Interviewer: The target is a plasmid maintenance system killer protein from the Terrabacteria group, possibly just one domain of it: MAFERQAYKRLDILEAAPNKEALMQLPSNRFEALSGDRKGQYSIRINNKWRICFNWPDDSPTPFNIEIVDYH

The starting nanobody, numbered sequentially along its chain, is: QVQLVESGGGLVQAGDSLRLSCAASGRTSRIQAMAWFRQAPGKEREFVAAISLSSDSTYYADSVRGRFTISKDNAKNTVNLRMNSLKSEDTAIYYCAAGRAVTRSGVPPPSLMEYWGQGTQVTVSS

The predicted pose of the binder on its target:
Amino acid sequence: MAFERQAYKRLDILEAAPNKEALMQLPSNRFEALSGDRKGQYSIRINNKWRICFNWPDDSPTPFNIEIVDYH
Amino acid sequence: QVQLVESGGGLVQAGDSLRLSCAASGRTSRIQAMAWFRQAPGKEREFVAAISLSSDSTYYADSVRGRFTISKDNAKNTVNLRMNSLKSEDTAIYYCAAGRAVTRSGVPPPSLMEYWGQGTQVTVSS
């Protein structure tokens, strides 16, 4: 199924990234710093409907709170 | 490879409590989330509860909020589901799932839980 493969590919990219700056350098991620209720979180794109959201403060070696969410 | 083994299912009466456990073994270092799903006969599999292993954040379906509690054992990749005030509607096969992200969907484009247990039956009689 196309969604599941797209999501796994994006999760692989997130897992392999050494820092959030690496995520920014790949245009297909459409990296965003989130605001409002998700201030302090970031997202990368799976497709037009779905994104992966996560926390990644500068002092953390890895992202956490990884969630797949509907884009709105 | 990750293996998930559920335990704790059984036959109980309405109003009773049960505790389900799920132990993860194998290459578990990449698991970020564990969850419970359930499927009743003739119905689609549905999300029950999830916990982030990195943050301890918890998520619940509306149908179980306030009655079920998901928790993890810090020393082990084990999660528990404490089910209180059980109803006949809770009768289902309960599946443990694990993956790299939390999801609440159990239907297409649904769950991205990469590993699944074989399930444990919970039956609630009136």

Designer: All structures and outcomes here are computed predictions, not laboratory measurements.

Interviewer: What happens with serine 54 to aspartate and tyrosine 59 to arginine, both in CDR2?

Designer: Predicted binding is essentially unchanged, so the starting design remains the baseline. Ser54 only grazes target Phe64 and Asn65, whereas Asp54 hydrogen-bonds to the Asn65 backbone. However, Arg59 gives up tyrosine's faint contact with target Glu67, and binder Leu112 stops resting against target Tyr8.

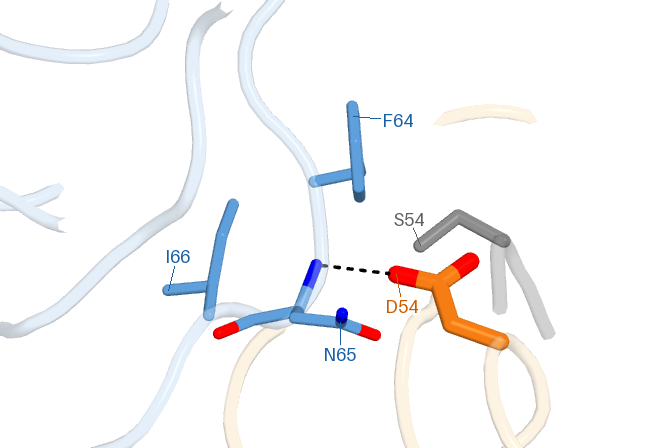
Serine 54 to aspartate near target Phe64, Asn65 and Ile66, with the old side chain gray, the new one orange and target residues blue. In every panel, a dashed line is a polar contact in that particular model; the text counts only contacts that most of the models share.

Interviewer: In CDR3, how about valine 102 to phenylalanine with serine 111 to glycine?

Designer: Predicted affinity increases, and this candidate becomes the baseline. Phe102 keeps valine's backbone hydrogen bonds to target Ile66 and Ile68 while adding side-chain contact with Glu67. Gly111 exchanges a marginal touch on target Glu4 for a backbone hydrogen bond to Tyr8. The larger ring, glycine's flexibility or both could be responsible.

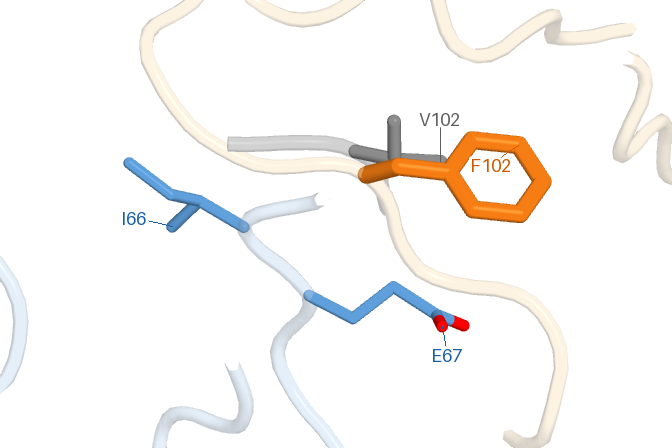
Valine 102 to phenylalanine beside target Ile66 and Glu67.

Interviewer: And phenylalanine 102 to leucine, with glycine 111 to serine?

Designer: It underperforms in silico. Leu102 retains the backbone bonds but loses the contact with target Glu67, and binder Pro109 comes away from target Phe3. Ser111 keeps the bond to Tyr8 and adds one to target Glu4, apparently without compensating. The baseline keeps Phe102 and Gly111.

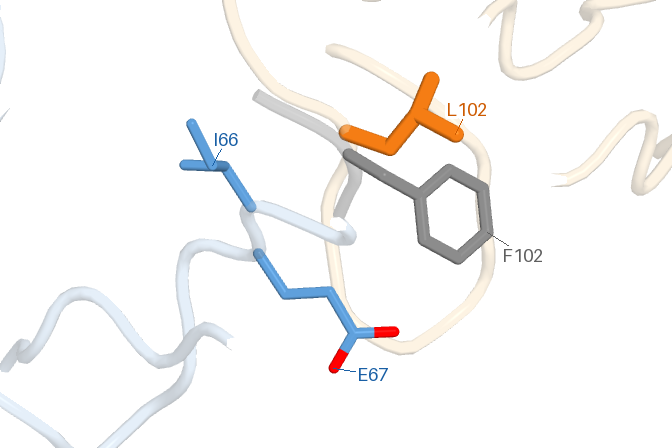
Phenylalanine 102 to leucine beside target Ile66 and Glu67.

Interviewer: What does serine 105 to threonine do in CDR3?

Designer: Predicted binding stays about level, and the baseline stands. Ser105 only skims target Ile68, Val69 and Asp70, and threonine makes no lasting contact, so its extra methyl seems to have little to work with.

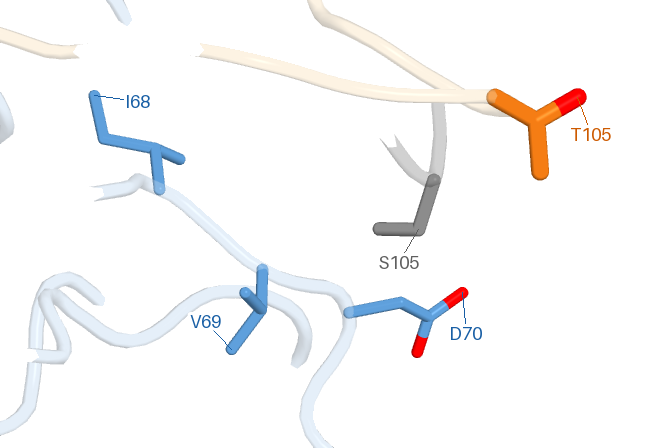
Serine 105 to threonine near target Ile68, Val69 and Asp70.

Interviewer: Suppose we combine arginine 100 to tyrosine and arginine 104 to asparagine, also in CDR3?

Designer: Predicted affinity decreases sharply, with no reliable placement of the nanobody. In the baseline, Arg100 lies against target Leu11 and Glu15 and forms salt bridges with Asp12 and Glu15. Arg104 pairs with target Glu67, although it also sits near the positive Arg38. Both replacements remove a charge, and this candidate cannot separate their effects. Neither is kept.

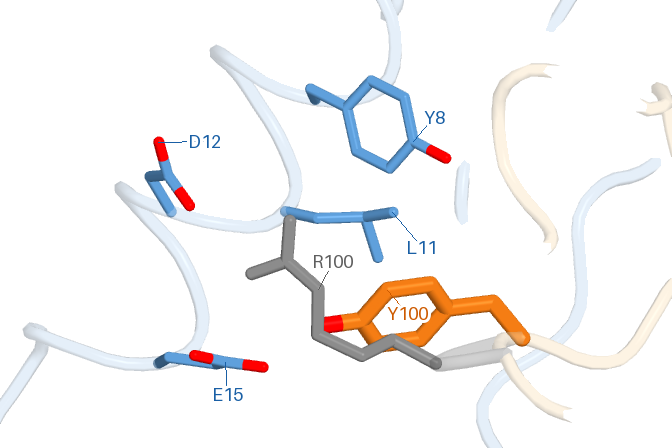
Arginine 100 to tyrosine, overlaid on the baseline's pose, with target Tyr8, Leu11, Asp12 and Glu15.

Interviewer: What about arginine 100 to serine with phenylalanine 102 to leucine?

Designer: That candidate underperforms badly in silico and is dropped. Its binding position is too uncertain to describe new contacts. Serine is short and neutral, so it cannot reproduce the salt bridges to target Asp12 and Glu15, though losing the Phe102 ring against Glu67 may also contribute.

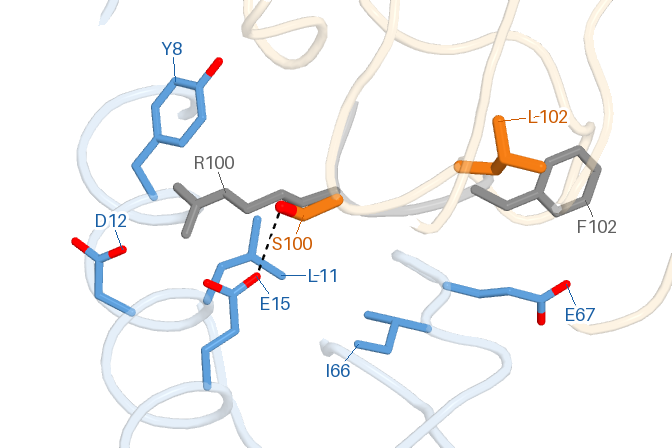
Arginine 100 to serine and phenylalanine 102 to leucine, with target Tyr8, Leu11, Asp12, Glu15, Ile66 and Glu67.

Interviewer: How does arginine 104 to asparagine fare alone?

Designer: Predicted binding is reduced, so Arg104 stays. Asparagine loses the salt bridge and makes only glancing contact with target Arg38, Glu67 and Ile68. I infer that attraction to Glu67 is worth more than relief from Arg38's nearby positive charge.

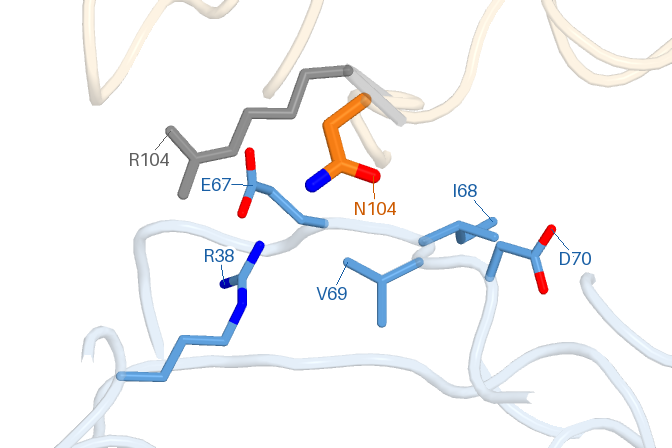
Arginine 104 to asparagine among target Arg38, Glu67, Ile68, Val69 and Asp70.

Interviewer: And arginine 100 to tyrosine alone?

Designer: Predicted affinity decreases steeply, and again no dependable pose emerges. This edit is enough by itself to unsettle the modelled complex, probably because a neutral ring cannot replace a long, positive side chain between target Asp12 and Glu15. The baseline is retained.

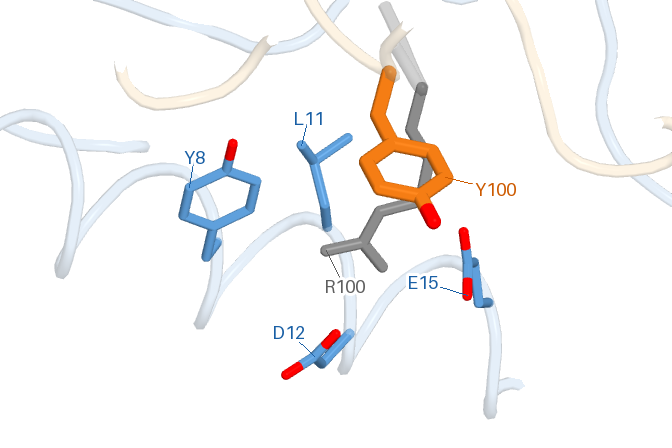
Arginine 100 to tyrosine, superimposed on the baseline's pose, near target Tyr8, Leu11, Asp12 and Glu15.

Interviewer: Back in CDR2, what comes of serine 54 to glutamate?

Designer: It underperforms in silico and is set aside. Where serine rests against target Asn65, glutamate reaches Phe64 and hydrogen-bonds to the Asn65 backbone. Meanwhile, binder Leu112 gains contact with target Ile68 and loses it with Tyr8. The aspartate candidate also loses that Tyr8 contact without a decline, so the contacts offer no clear explanation.

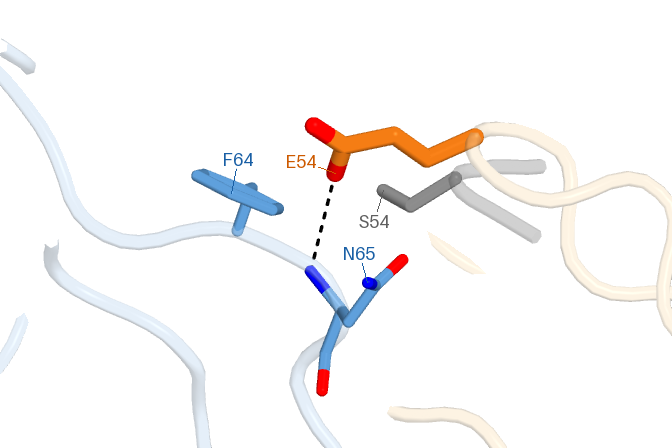
Serine 54 to glutamate beside target Phe64 and Asn65.

Interviewer: What about methionine 113 to lysine, in CDR3?

Designer: Predicted binding is effectively unchanged, and Met113 stays. Either side chain merely brushes target Tyr8, suggesting a peripheral position. In CDR2, Ser55 gains a hydrogen bond to target Asn65 while Ser54 loses its contact there.

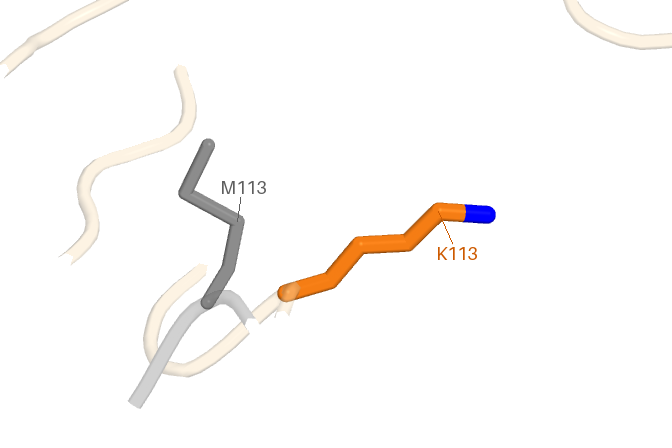
Methionine 113 to lysine, with no target residue near enough to be drawn.

Interviewer: In CDR1, how does glutamine 32 to asparagine do?

Designer: It outperforms the baseline in silico and replaces it. Gln32 leans on target Ile66, while the shorter Asn32 only lightly meets Asn65 and Ile66. Binder Ala101 gains contact with target Glu67. Perhaps the smaller amide lets CDR3 settle better, but its own contacts don't explain the gain.

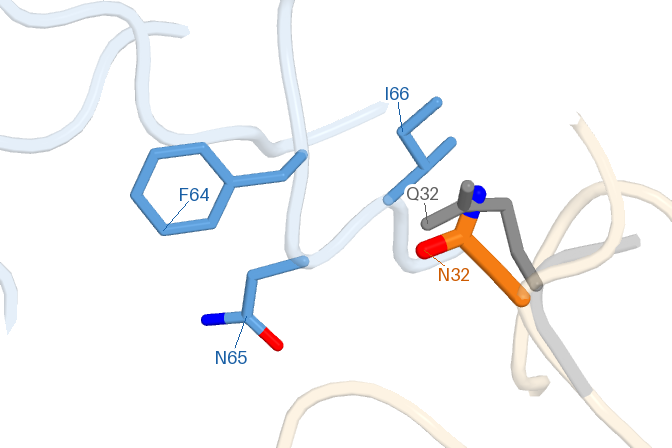
Glutamine 32 to asparagine near target Phe64, Asn65 and Ile66.

Interviewer: And threonine 103 to valine, in CDR3?

Designer: Predicted binding is greatly improved, making this the new baseline. Threonine hardly reaches target Ile68, whereas valine nestles against it. The two are similar in shape, but valine has a methyl in place of the hydroxyl, which likely suits this hydrophobic neighbor on the target's strand. The gain comes despite binder Ser54 losing a hydrogen bond to the backbone of target Asn65.

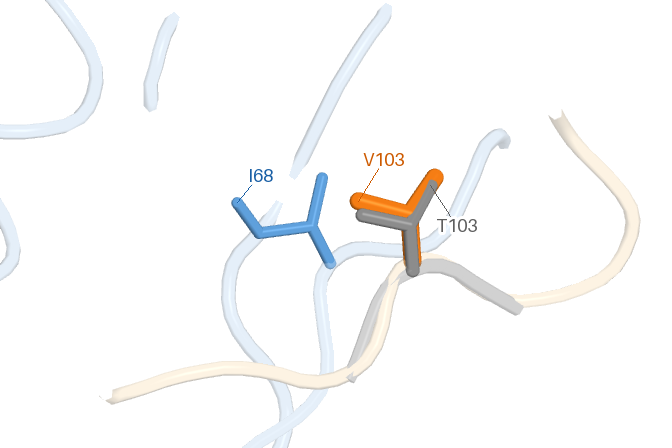
Threonine 103 to valine beside target Ile68.

Interviewer: On this baseline, what does arginine 100 to tyrosine do?

Designer: Predicted affinity decreases heavily, so Arg100 remains. Tyrosine only skirts target Glu15 and Ile66, giving up the salt bridges and the Leu11 contact. Binder Arg30 also loses its bridge to Glu15, Ala101 leaves target Glu67, and Leu112 leaves target Phe3. New contacts to Glu67 from binder Ser52 and Phe102 do not make up for it, which suggests Arg100 helps position the wider interface.

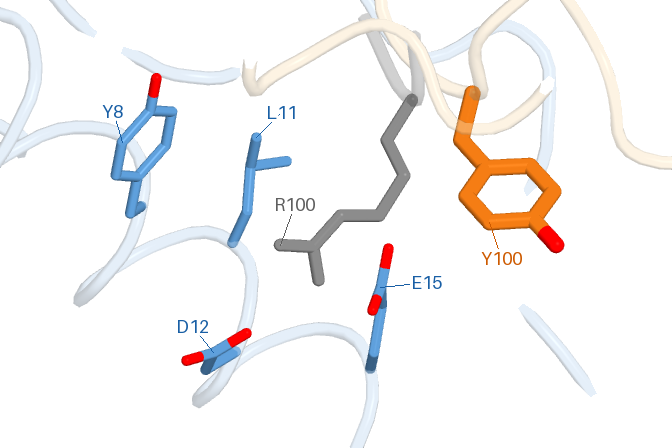
Arginine 100 to tyrosine with target Tyr8, Leu11, Asp12 and Glu15.

Interviewer: What about arginine 30 to lysine in CDR1, together with methionine 113 to threonine?

Designer: Predicted binding is much reduced, and both edits are discarded. Lys30 preserves the salt bridge to target Glu15 and lies against it, while Thr113, like methionine, scarcely meets Tyr8. The losses are elsewhere: binder Asn32 gives up its baseline contact with target Asn65 and its hydrogen bond to the Ile66 backbone, and Val103 leaves Ile68, although Phe102 gains contact with Glu67. The loops may shift, but I cannot say which edit is responsible.

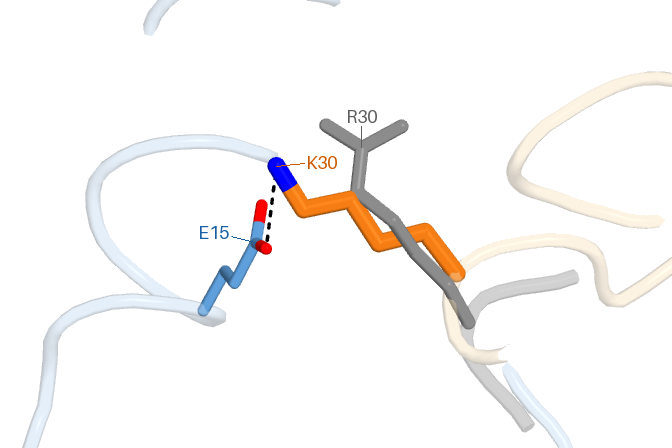
Arginine 30 to lysine beside target Glu15.

Interviewer: In CDR3, how about alanine 101 to isoleucine with arginine 104 to lysine?

Designer: This candidate underperforms in silico by a wide margin, leaving the baseline in place. Ala101 fits against target Ile66, Glu67 and Ile68, and isoleucine additionally reaches target Leu11 and Ile52. Lys104 keeps the backbone bond to Ile68 and meets Val69, but loses the Glu67 salt bridge while staying near Arg38. Despite some gains nearby, binder Phe102 loses its backbone bond to Ile66, and Asn32 and Ser54 leave Asn65. Crowding at 101, the lost bridge or both could explain it.

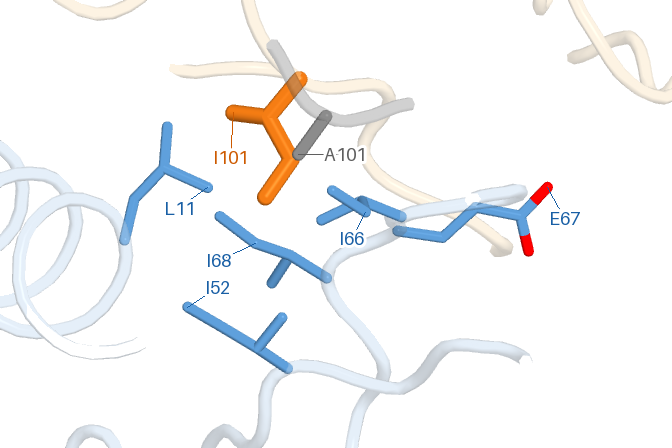
Alanine 101 to isoleucine among target Leu11, Ile52, Ile66, Glu67 and Ile68.

Interviewer: And alanine 101 to valine with glutamate 114 to methionine, in the same loop?

Designer: Predicted affinity decreases markedly, so neither is adopted. Valine adds target Leu11 to alanine's contacts, while Met114 largely loses glutamate's contact with target Tyr8. Binder Arg100, Phe102 and Val103 pick up contacts, but Asn32 and Ser54 again leave target Asn65, and Asn32 loses its bond to the Ile66 backbone. A branched residue at 101 may wedge the surfaces apart, though neither enlargement appears on its own.

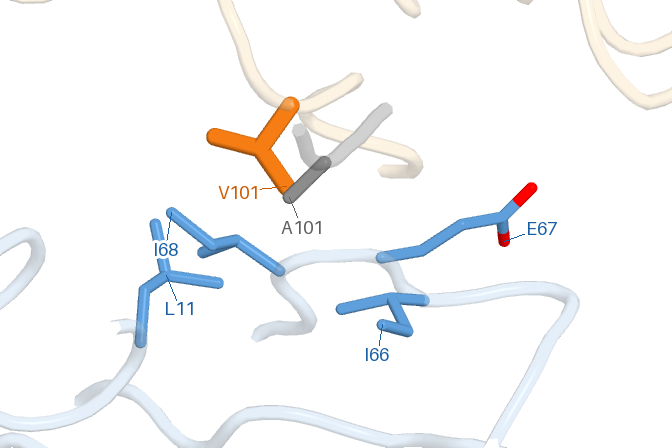
Alanine 101 to valine among target Leu11, Ile66, Glu67 and Ile68.

Interviewer: Which design comes out best overall?

Designer: The one carrying glutamine 32 to asparagine, valine 102 to phenylalanine, threonine 103 to valine and serine 111 to glycine. It far outperforms the start in silico, with a confidently predicted interface.

Its sequence is: QVQLVESGGGLVQAGDSLRLSCAASGRTSRINAMAWFRQAPGKEREFVAAISLSSDSTYYADSVRGRFTISKDNAKNTVNLRMNSLKSEDTAIYYCAAGRAFVRSGVPPPGLMEYWGQGTQVTVSS

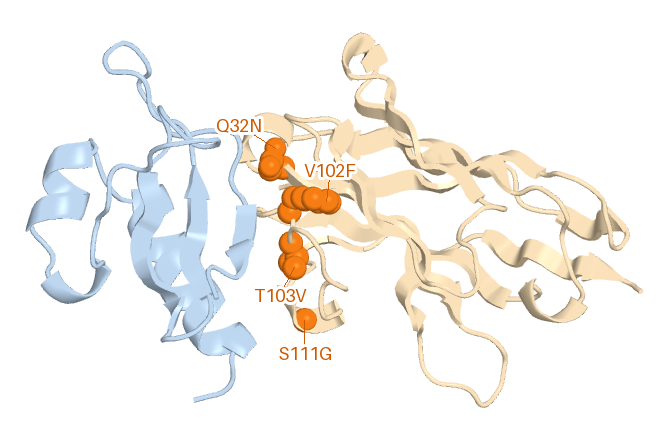
The final complex, with the target pale blue, the binder pale orange and side chains that differ from the start as orange spheres.

Interviewer: What does this target want from a binder?

Designer: The predictions favor positive charge facing the acidic residues on its helix. Binder Arg100 is the clearest requirement, bridging Asp12 and Glu15 while resting on Leu11, and Arg30 also pairs with Glu15. Along the target's Ile66 to Ile68 stretch, they favor backbone hydrogen bonds from positions 102 and 104, a hydrophobic valine at 103 against Ile68, and arginine at 104 for Glu67.

Asparagine at 32 and serine at 54 suit the loop around target Asn65. Binder Pro109, Gly111, Leu112 and Glu114 cover the patch around target Phe3 and Tyr8. Phe102 and Gly111 are supported only as a pair.

The predictions argue against removing the charge at 100 or 104 and against glutamate at 54. More tentatively, they favor keeping 101 small and leaving Arg30 and Glu114 alone. Extra contacts at an edited residue are no guarantee of better predicted binding, especially when the neighboring loops lose theirs.